# Design review: a minibinder against a Flavobacteriales rhodanese-related sulfurtransferase

The binder covers a mostly helical surface of a rhodanese-related sulfurtransferase from Flavobacteriales, where a patch of nonpolar and small residues is bordered by charged and polar side chains. All structures and outcomes here are computed predictions, judged at the interface, and none is measured.

Target sequence: MKSLSELINDPATHLIDVREPYEVDEVSVDGAENIPMGDVADELEKFKSMEGNIVVFCRSGGRSASVMQFLQQNGVENVTNGGGYADVQAHQK

Starting binder, 71 residues: RPSEEIAEIRRVLAELRREYEDPNQAVFFLVVYISRNFDSPVSRKIARKIDELFDESPKYYEPVKEYLESL

The predicted pose of the binder on its target:
């Protein structure tokens, strides 16, 4: 089982910021793709096509916990809640 | 027509709450519904507040319901 730090620093890991674009414009996380929580259901096939681990995060982990639950219920099992963007940044080397 | 948008958002949350056993999933799908169906200053303000409530508590259905009713 990889630690969150190992996941975040693995170049094959998909880092997904589920915050709104205006939030990402203020503070962005290097290497993360922005898929706002409200779009996740429409992007389900995109998530299914991602090879490797997925780390979802938001401002503090609440939105990303719901996103993780939705994805797991729909067959996307390699998803980890990374918490807040600052937590993700603190792990990045 | 902010009052019409707010009334619809309230109605949709009630419908989603009946559909989903997990109240937090009802809120997740409310955010999806708002994203798909509205593009107004009022709906964006509501979506932002809902996002803040997600950040404040792991049980966000009741706070969201109370917020919507306060409008």
């Amino acid at each position: 089982m990889k630690s969150l730090s190992e996941l975040i620093n693995d170049p094959a890991t998909h880092l997904i910021d589920v915050r709104e674009p205006y939030e990402v414009d203020e503070v962005s996380v290097d290497g993360a793709e922005n898929i706002p929580m409200g779009d996740v259901a429409d992007e389900l096939e995109k998530f299914k096509s991602m090879e490797g681990n997925i780390v979802v995060f938001c401002r503090s982990g609440g939105r990303s916990a719901s996103v993780m639950q939705f994805l797991q219920q729909n067959g996307v099992e390699n998803v980890t809640n990374g918490g807040g963007y600052a937590d993700v940044q603190a792990h990045q080397k | 027509r902010p009052s019409e948008e707010i009334a619809e958002i309230r109605r949709v949350l009630a419908e989603l709450r009946r559909e989903y056993e997990d109240p937090n999933q009802a809120v997740f799908f409310l955010v999806v519904y708002i994203s798909r169906n509205f593009d107004s200053p009022v709906s964006r303000k509501i979506a932002r507040k809902i996002d803040e409530l997600f950040d404040e508590s792991p049980k966000y259905y009741e706070p969201v319901k109370e917020y919507l009713e306060s409008l």

The target's central patch comprises Met37, Gly38, Ala41, Ser66, Val67 and Phe70. Its rim includes acidic Glu20, Glu23, Asp39 and Asp42, basic Arg59 and Arg63, and polar Tyr22, Ser60 and Gln69. The binder lays helix 2 across the patch and helix 3 along the side bearing target Arg63.

All mutations are in the binder. Each mutant is built on and compared with the baseline, meaning the best design up to that point.

## The rim of the site

D51N alters helix 3, where binder Asp51 forms a salt bridge with target Arg63 and lies close to target Glu20 and Glu23. For this mutant, the predicted binding affinity improves. Binder Asn51 still rests against target Arg63, although the salt bridge is gone. The neutral amide has nearly the same shape as the acid, so relief from repulsion by the glutamates probably outweighs the lost attraction. D51N is carried forward.

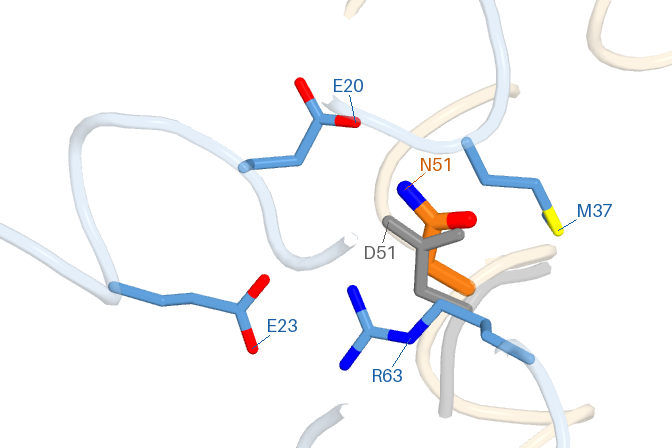
D51N with target Glu20, Glu23, Met37 and Arg63, showing the old side chain in gray, the new one in orange and target residues in blue. Each close-up shows one of several predicted models, with close polar atoms joined by dashes; only those that persist from model to model count as bonds in the text.

Y20N and Q25M change binder Tyr20, a loop residue with no lasting target contact, and binder Gln25, which lies against target Gln69 from helix 2. With both mutations, the binder is expected to bind more tightly. Binder Met25 reaches target Phe70 as well as Gln69, while binder Asn20 stays out of the interface. A flexible nonpolar chain suits an aromatic neighbor, but the gain cannot be assigned to either mutation alone. Both join the baseline.

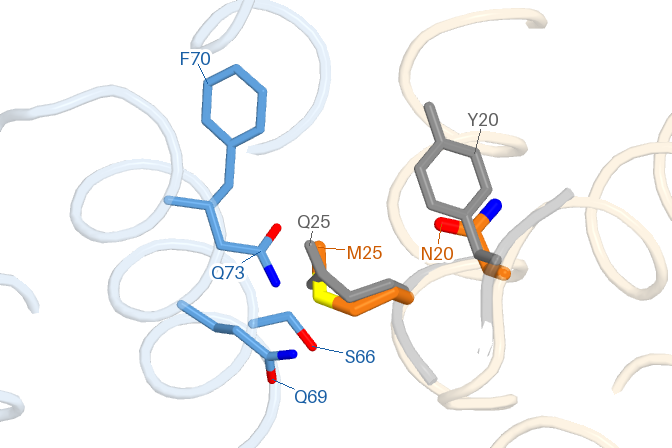
Q25M and Y20N, shown with target Ser66, Gln69, Phe70 and Gln73.

D55L comes with Y60H. Binder Asp55, in helix 3, touches target Arg59, hydrogen-bonds to Ser60 and pairs with Arg63, despite the target's nearby Glu23. Binder Tyr60, in helix 4, grazes target Gly62 and Ser66. This pair is predicted to underperform the baseline by a wide margin.

Binder Leu55 keeps only the contact with target Arg59, and binder His60 has no stable partner. Elsewhere, binder Asp22 loses its hydrogen bond to target Gln69, while binder Met25 and Asn51 gain contacts. Leucine's inability to replace the aspartate's polar bonds is a plausible cause, though its effect is not isolated. Neither mutation is kept.

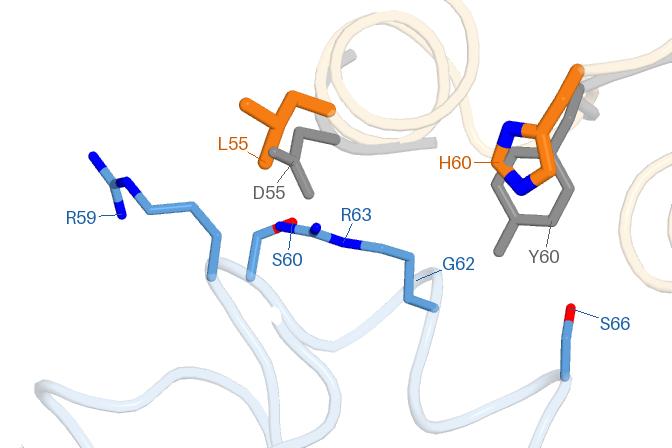
D55L and Y60H beside target Arg59, Ser60, Gly62, Arg63 and Ser66.

S35Y and R48W affect helices 2 and 3, respectively. Binder Ser35 sits against target Gly38 and hydrogen-bonds to target Asp39, while binder Arg48 both packs against and hydrogen-bonds to target Tyr22. Carrying these mutations, the binder forms a modelled interaction that is weaker than the baseline's.

Binder Tyr35 spreads over target Glu20, Pro36, Gly38 and Asp39, shifting its hydrogen bond to the glutamate. Binder Trp48 touches target Glu20 and Tyr22 with no hydrogen bond. The broader contact may not repay the cost of crowding acidic groups and removing a positive charge near them. The baseline stands.

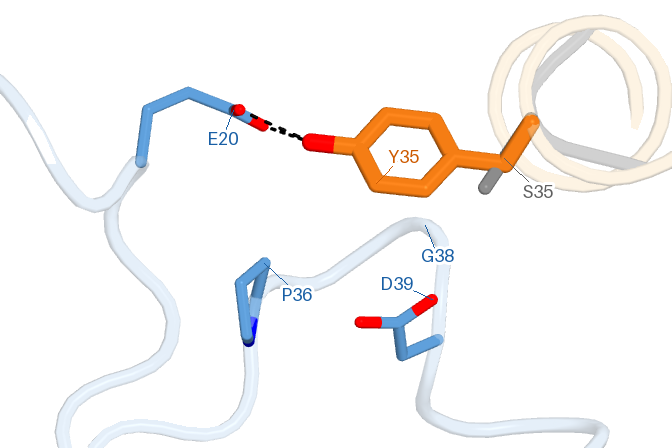
S35Y with target Glu20, Pro36, Gly38 and Asp39.

R36S is combined with R48W. Binder Arg36, in helix 2, forms a salt bridge with target Asp42, and binder Arg48 engages target Tyr22 as before. This mutant likely ranks far below the baseline as a binder. Binder Ser36 only brushes target Asp42, and the tryptophan again meets target Tyr22 without a hydrogen bond. Serine is short and uncharged, so the missing salt bridge probably adds to any cost of R48W, although neither is tested alone. Both are dropped.

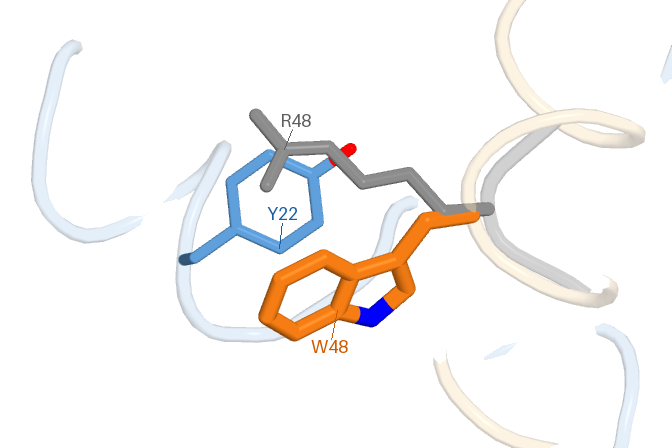
R48W next to target Tyr22.

D22S and M25Y replace binder Asp22, a loop residue hydrogen-bonded to target Gln69, and binder Met25, which lies on target Gln69 and Phe70. For this mutant, the computed affinity declines sharply. Binder Ser22 makes no lasting contact, whereas binder Tyr25 keeps the methionine's partners and adds packing and a hydrogen bond with target Gln73. The lost loop bond, an awkward fit of the rigid ring or both could be responsible, and this mutant cannot separate them. The baseline is unchanged.

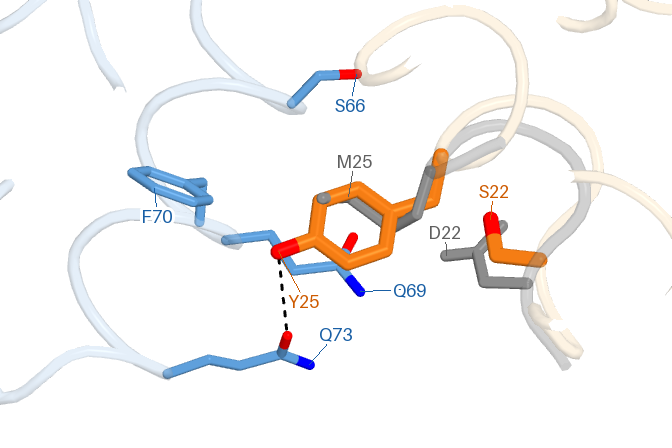
M25Y and D22S with target Ser66, Gln69, Phe70 and Gln73.

## The central patch

V32Q changes binder Val32, which rests on target Gly38 and Ala41 from helix 2. With V32Q, the binder is expected to bind much less tightly. Binder Gln32 retains target Ala41 and gains a hydrogen bond to target Asp42, but leaves the glycine. Small target residues allow a helix to approach closely, and a compact nonpolar group probably covers them better than a long polar one. The valine stays.

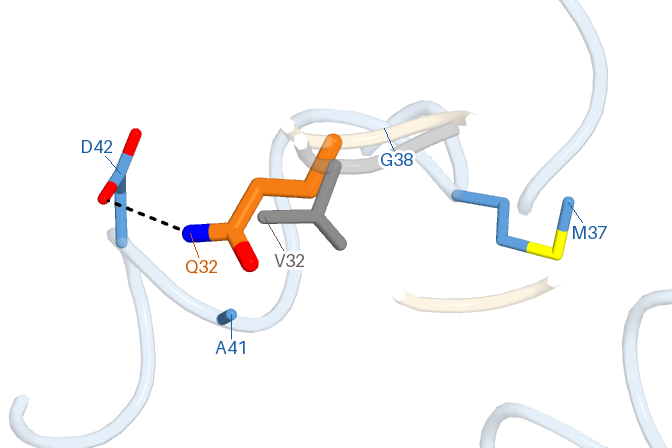
V32Q among target Met37, Gly38, Ala41 and Asp42.

M25L and V32A alter the methionine over target Gln69 and Phe70 and the valine over target Gly38 and Ala41. In the predictions, this combination falls far short of the baseline. Binder Leu25 keeps the same partners, but binder Ala32 touches only target Gly38. Binder Phe28 picks up target Val40, and binder Ser35 loses its hydrogen bond to target Asp39.

Together with V32Q, this suggests that binder position 32 needs to span both the glycine and the alanine, though M25L may share in the loss. Neither mutation is retained.

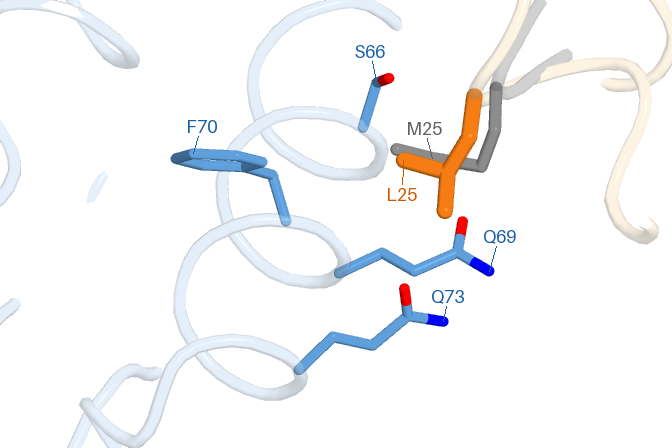
M25L with target Ser66, Gln69, Phe70 and Gln73.

F28I replaces binder Phe28, whose ring extends from helix 2 to target Met37, Ser66, Val67 and Phe70. With F28I, the binder likely ranks far below the baseline. The mutant cannot be placed reliably on the target, so its contacts are unknown. Presumably the shorter, branched isoleucine cannot fill the space that the flat ring occupies. The phenylalanine remains.

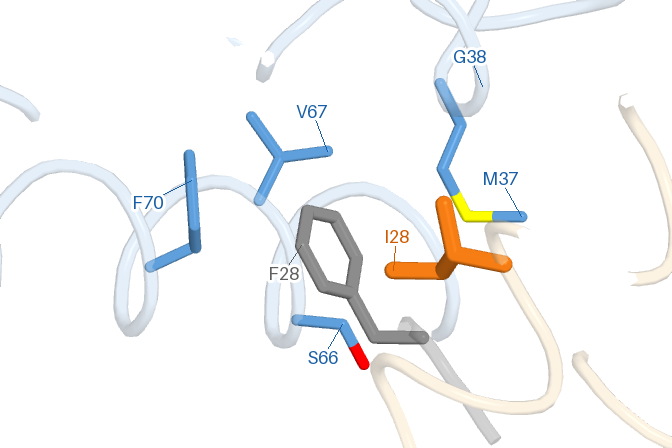
F28I, shown with target Met37, Gly38, Ser66, Val67 and Phe70.

## The surface facing binder helices 3 and 4

D55H changes the binder aspartate that touches target Arg59, hydrogen-bonds to target Ser60 and forms a salt bridge with target Arg63. Carrying D55H, the binder forms a predicted interaction far weaker than that of the baseline.

The histidine keeps all these partners, but a hydrogen bond replaces the salt bridge. Added contacts from binder Met25, Asn51 and Phe54 do not compensate. Both leucine and histidine remove the negative charge, so pairing with this arginine-rich stretch of the target appears to be what matters. The aspartate is kept.

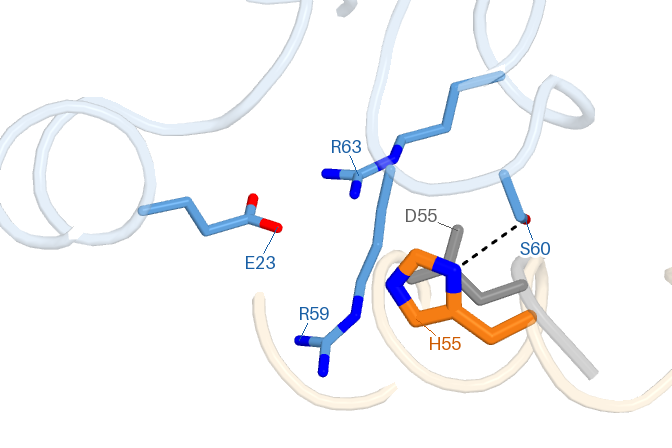
D55H beside target Glu23, Arg59, Ser60 and Arg63.

A47K alters binder Ala47, a helix 3 residue with no persistent target contact. For the A47K mutant, the modelled affinity improves. Binder Lys47 forms a salt bridge with target Glu20, while binder Ser35 loses its hydrogen bond to target Asp39. Lysine's length and charge probably let it use an acidic group beyond the alanine's reach. Like D51N, it makes helix 3 more positive near the target's glutamates. A47K enters the baseline.

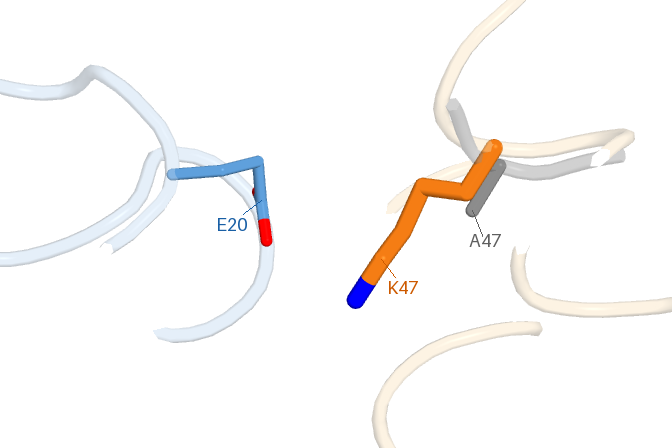
A47K next to target Glu20.

R1G and Y60V change binder Arg1, which has no stable target contact at the chain's start, and binder Tyr60, which in this baseline hydrogen-bonds to target Ser66. With the pair, the binder is expected to bind more tightly. Neither new residue holds a contact with the target, and binder Asp55 loses a hydrogen bond to target Ser60. The contacts do not explain the gain, but the tyrosine's bond appears dispensable. Both mutations are carried forward.

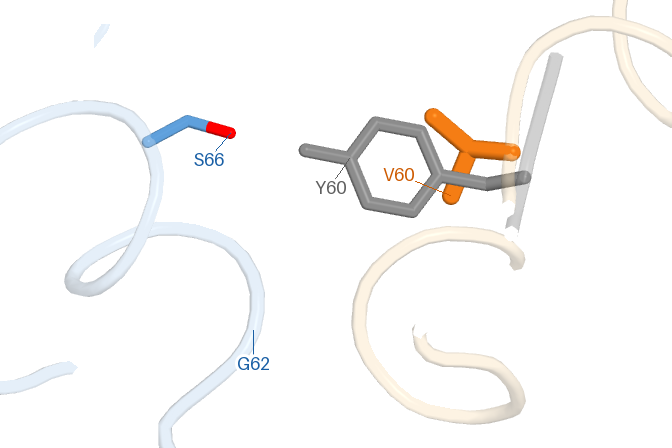
Y60V with target Gly62 and Ser66.

## Binder helix 2 and its neighbors

S35T and L53A replace binder Ser35, which sits on target Gly38, and binder Leu53, a helix 3 residue outside the interface. This pair is predicted to roughly match the baseline. Binder Thr35 keeps the glycine contact, and binder Ala53 makes none with the target. There seems to be room for threonine's extra methyl group, but it finds no new partner. Neither mutation is adopted.

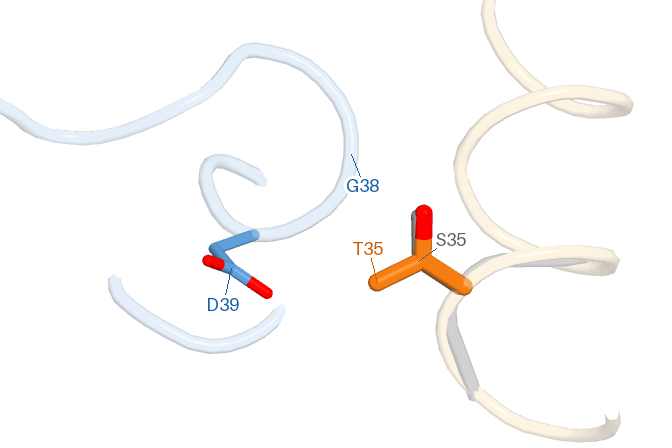
S35T beside target Gly38 and Asp39.

M25Q and P41E restore the original glutamine in place of the methionine over target Gln69 and Phe70, and change binder Pro41, a helix 3 residue with no regular target contact. Carrying both, the binder forms a computed interaction about as strong as the baseline's.

Binder Gln25 gives up target Phe70, keeps target Gln69 and hydrogen-bonds to the backbone of target Ser66. Binder Glu41 stays clear. A polar bond may be substituting for nonpolar packing, which cautions against crediting Q25M alone for the earlier gain. The baseline stays as it is.

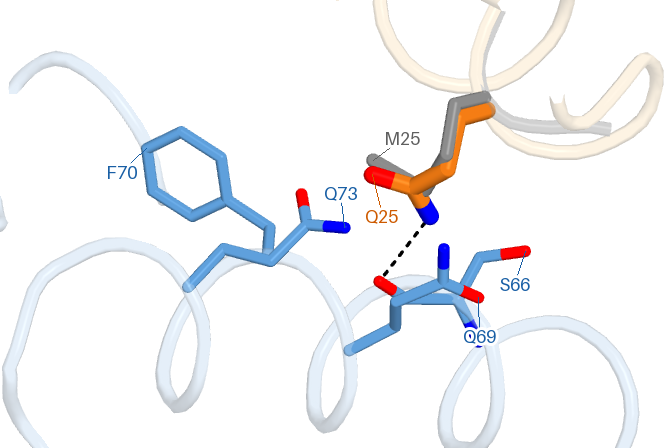
M25Q with target Ser66, Gln69, Phe70 and Gln73.

V31W and R48L change binder Val31, which touches target Met37 from helix 2, and binder Arg48, the hydrogen-bonding partner of target Tyr22. With these mutations, the binder likely ranks far below the baseline. Binder Trp31 reaches target Glu20 as well as Met37, and binder Leu48 meets the tyrosine without a hydrogen bond.

Meanwhile, binder Val32 loses target Gly38 and Ala41, and binder Ser35 also leaves that glycine. The bulky indole may be propping helix 2 away from the surface, though R48L could contribute to the decline too. Both are discarded.

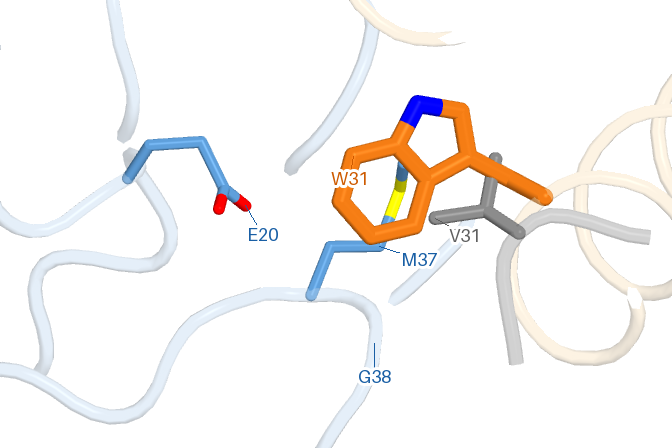
V31W among target Glu20, Met37 and Gly38.

D22S, now alone, replaces the binder's loop aspartate that hydrogen-bonds to target Gln69. For this mutant, the predicted affinity holds about steady. Binder Ser22 only skims the glutamine, so the bond seems to contribute little. This points to M25Y as the likelier cause of the earlier double mutant's large decline, although the baseline has since changed. D22S is not carried forward.

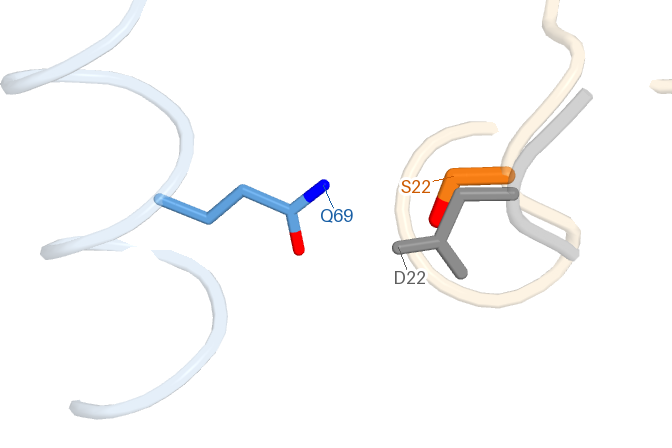
D22S next to target Gln69.

## The whole interface

The best design carries R1G, Y20N, Q25M, A47K, D51N and Y60V. It is predicted to be a far better binder than the starting design, and its interface is modelled with confidence.

Final sequence: GPSEEIAEIRRVLAELRRENEDPNMAVFFLVVYISRNFDSPVSRKIKRKINELFDESPKVYEPVKEYLESL

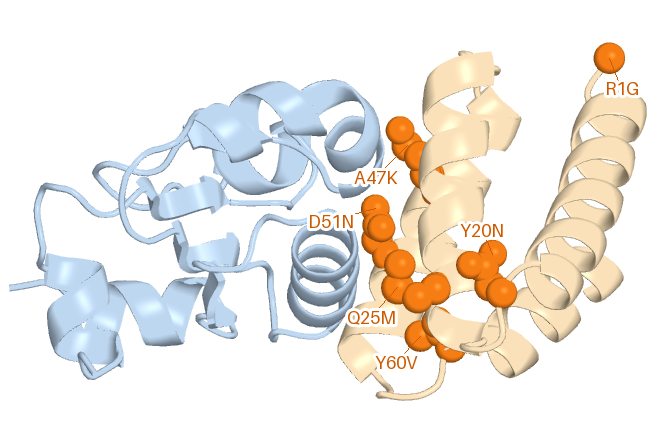
The final complex, with the target in pale blue, the binder in pale orange and side chains that differ from the start as orange spheres.

The predictions favor a close nonpolar fit on the central patch. The binder's position 28 calls for a phenylalanine ring among target Met37, Ser66, Val67 and Phe70, and its position 32 for a valine-sized group spanning target Gly38 and Ala41. Binder Phe29 and Phe54 extend the packing but are untested. Compact residues appear to suit binder positions 31 and 35, while methionine or glutamine serves at 25.

At the rim, the predictions favor matching charge locally. That means an acid at binder position 55 for target Arg63, a neutral amide at 51 near target Glu20 and Glu23, and a lysine at 47 for target Glu20. Binder Arg36 and Arg48 look worth keeping for target Asp42 and Tyr22, on the evidence of double mutants only. The hydrogen bonds from binder Asp22 and Tyr60 appear optional.

The changes to avoid are replacing binder Phe28 with a smaller branched residue, lengthening or probably shortening binder Val32, and removing the charge of binder Asp55. Mutants with large aromatics at binder positions 25, 31, 35 or 48 also fare worse, each alongside another mutation. On this surface, the predictions favor fit and well-placed charge over added bulk.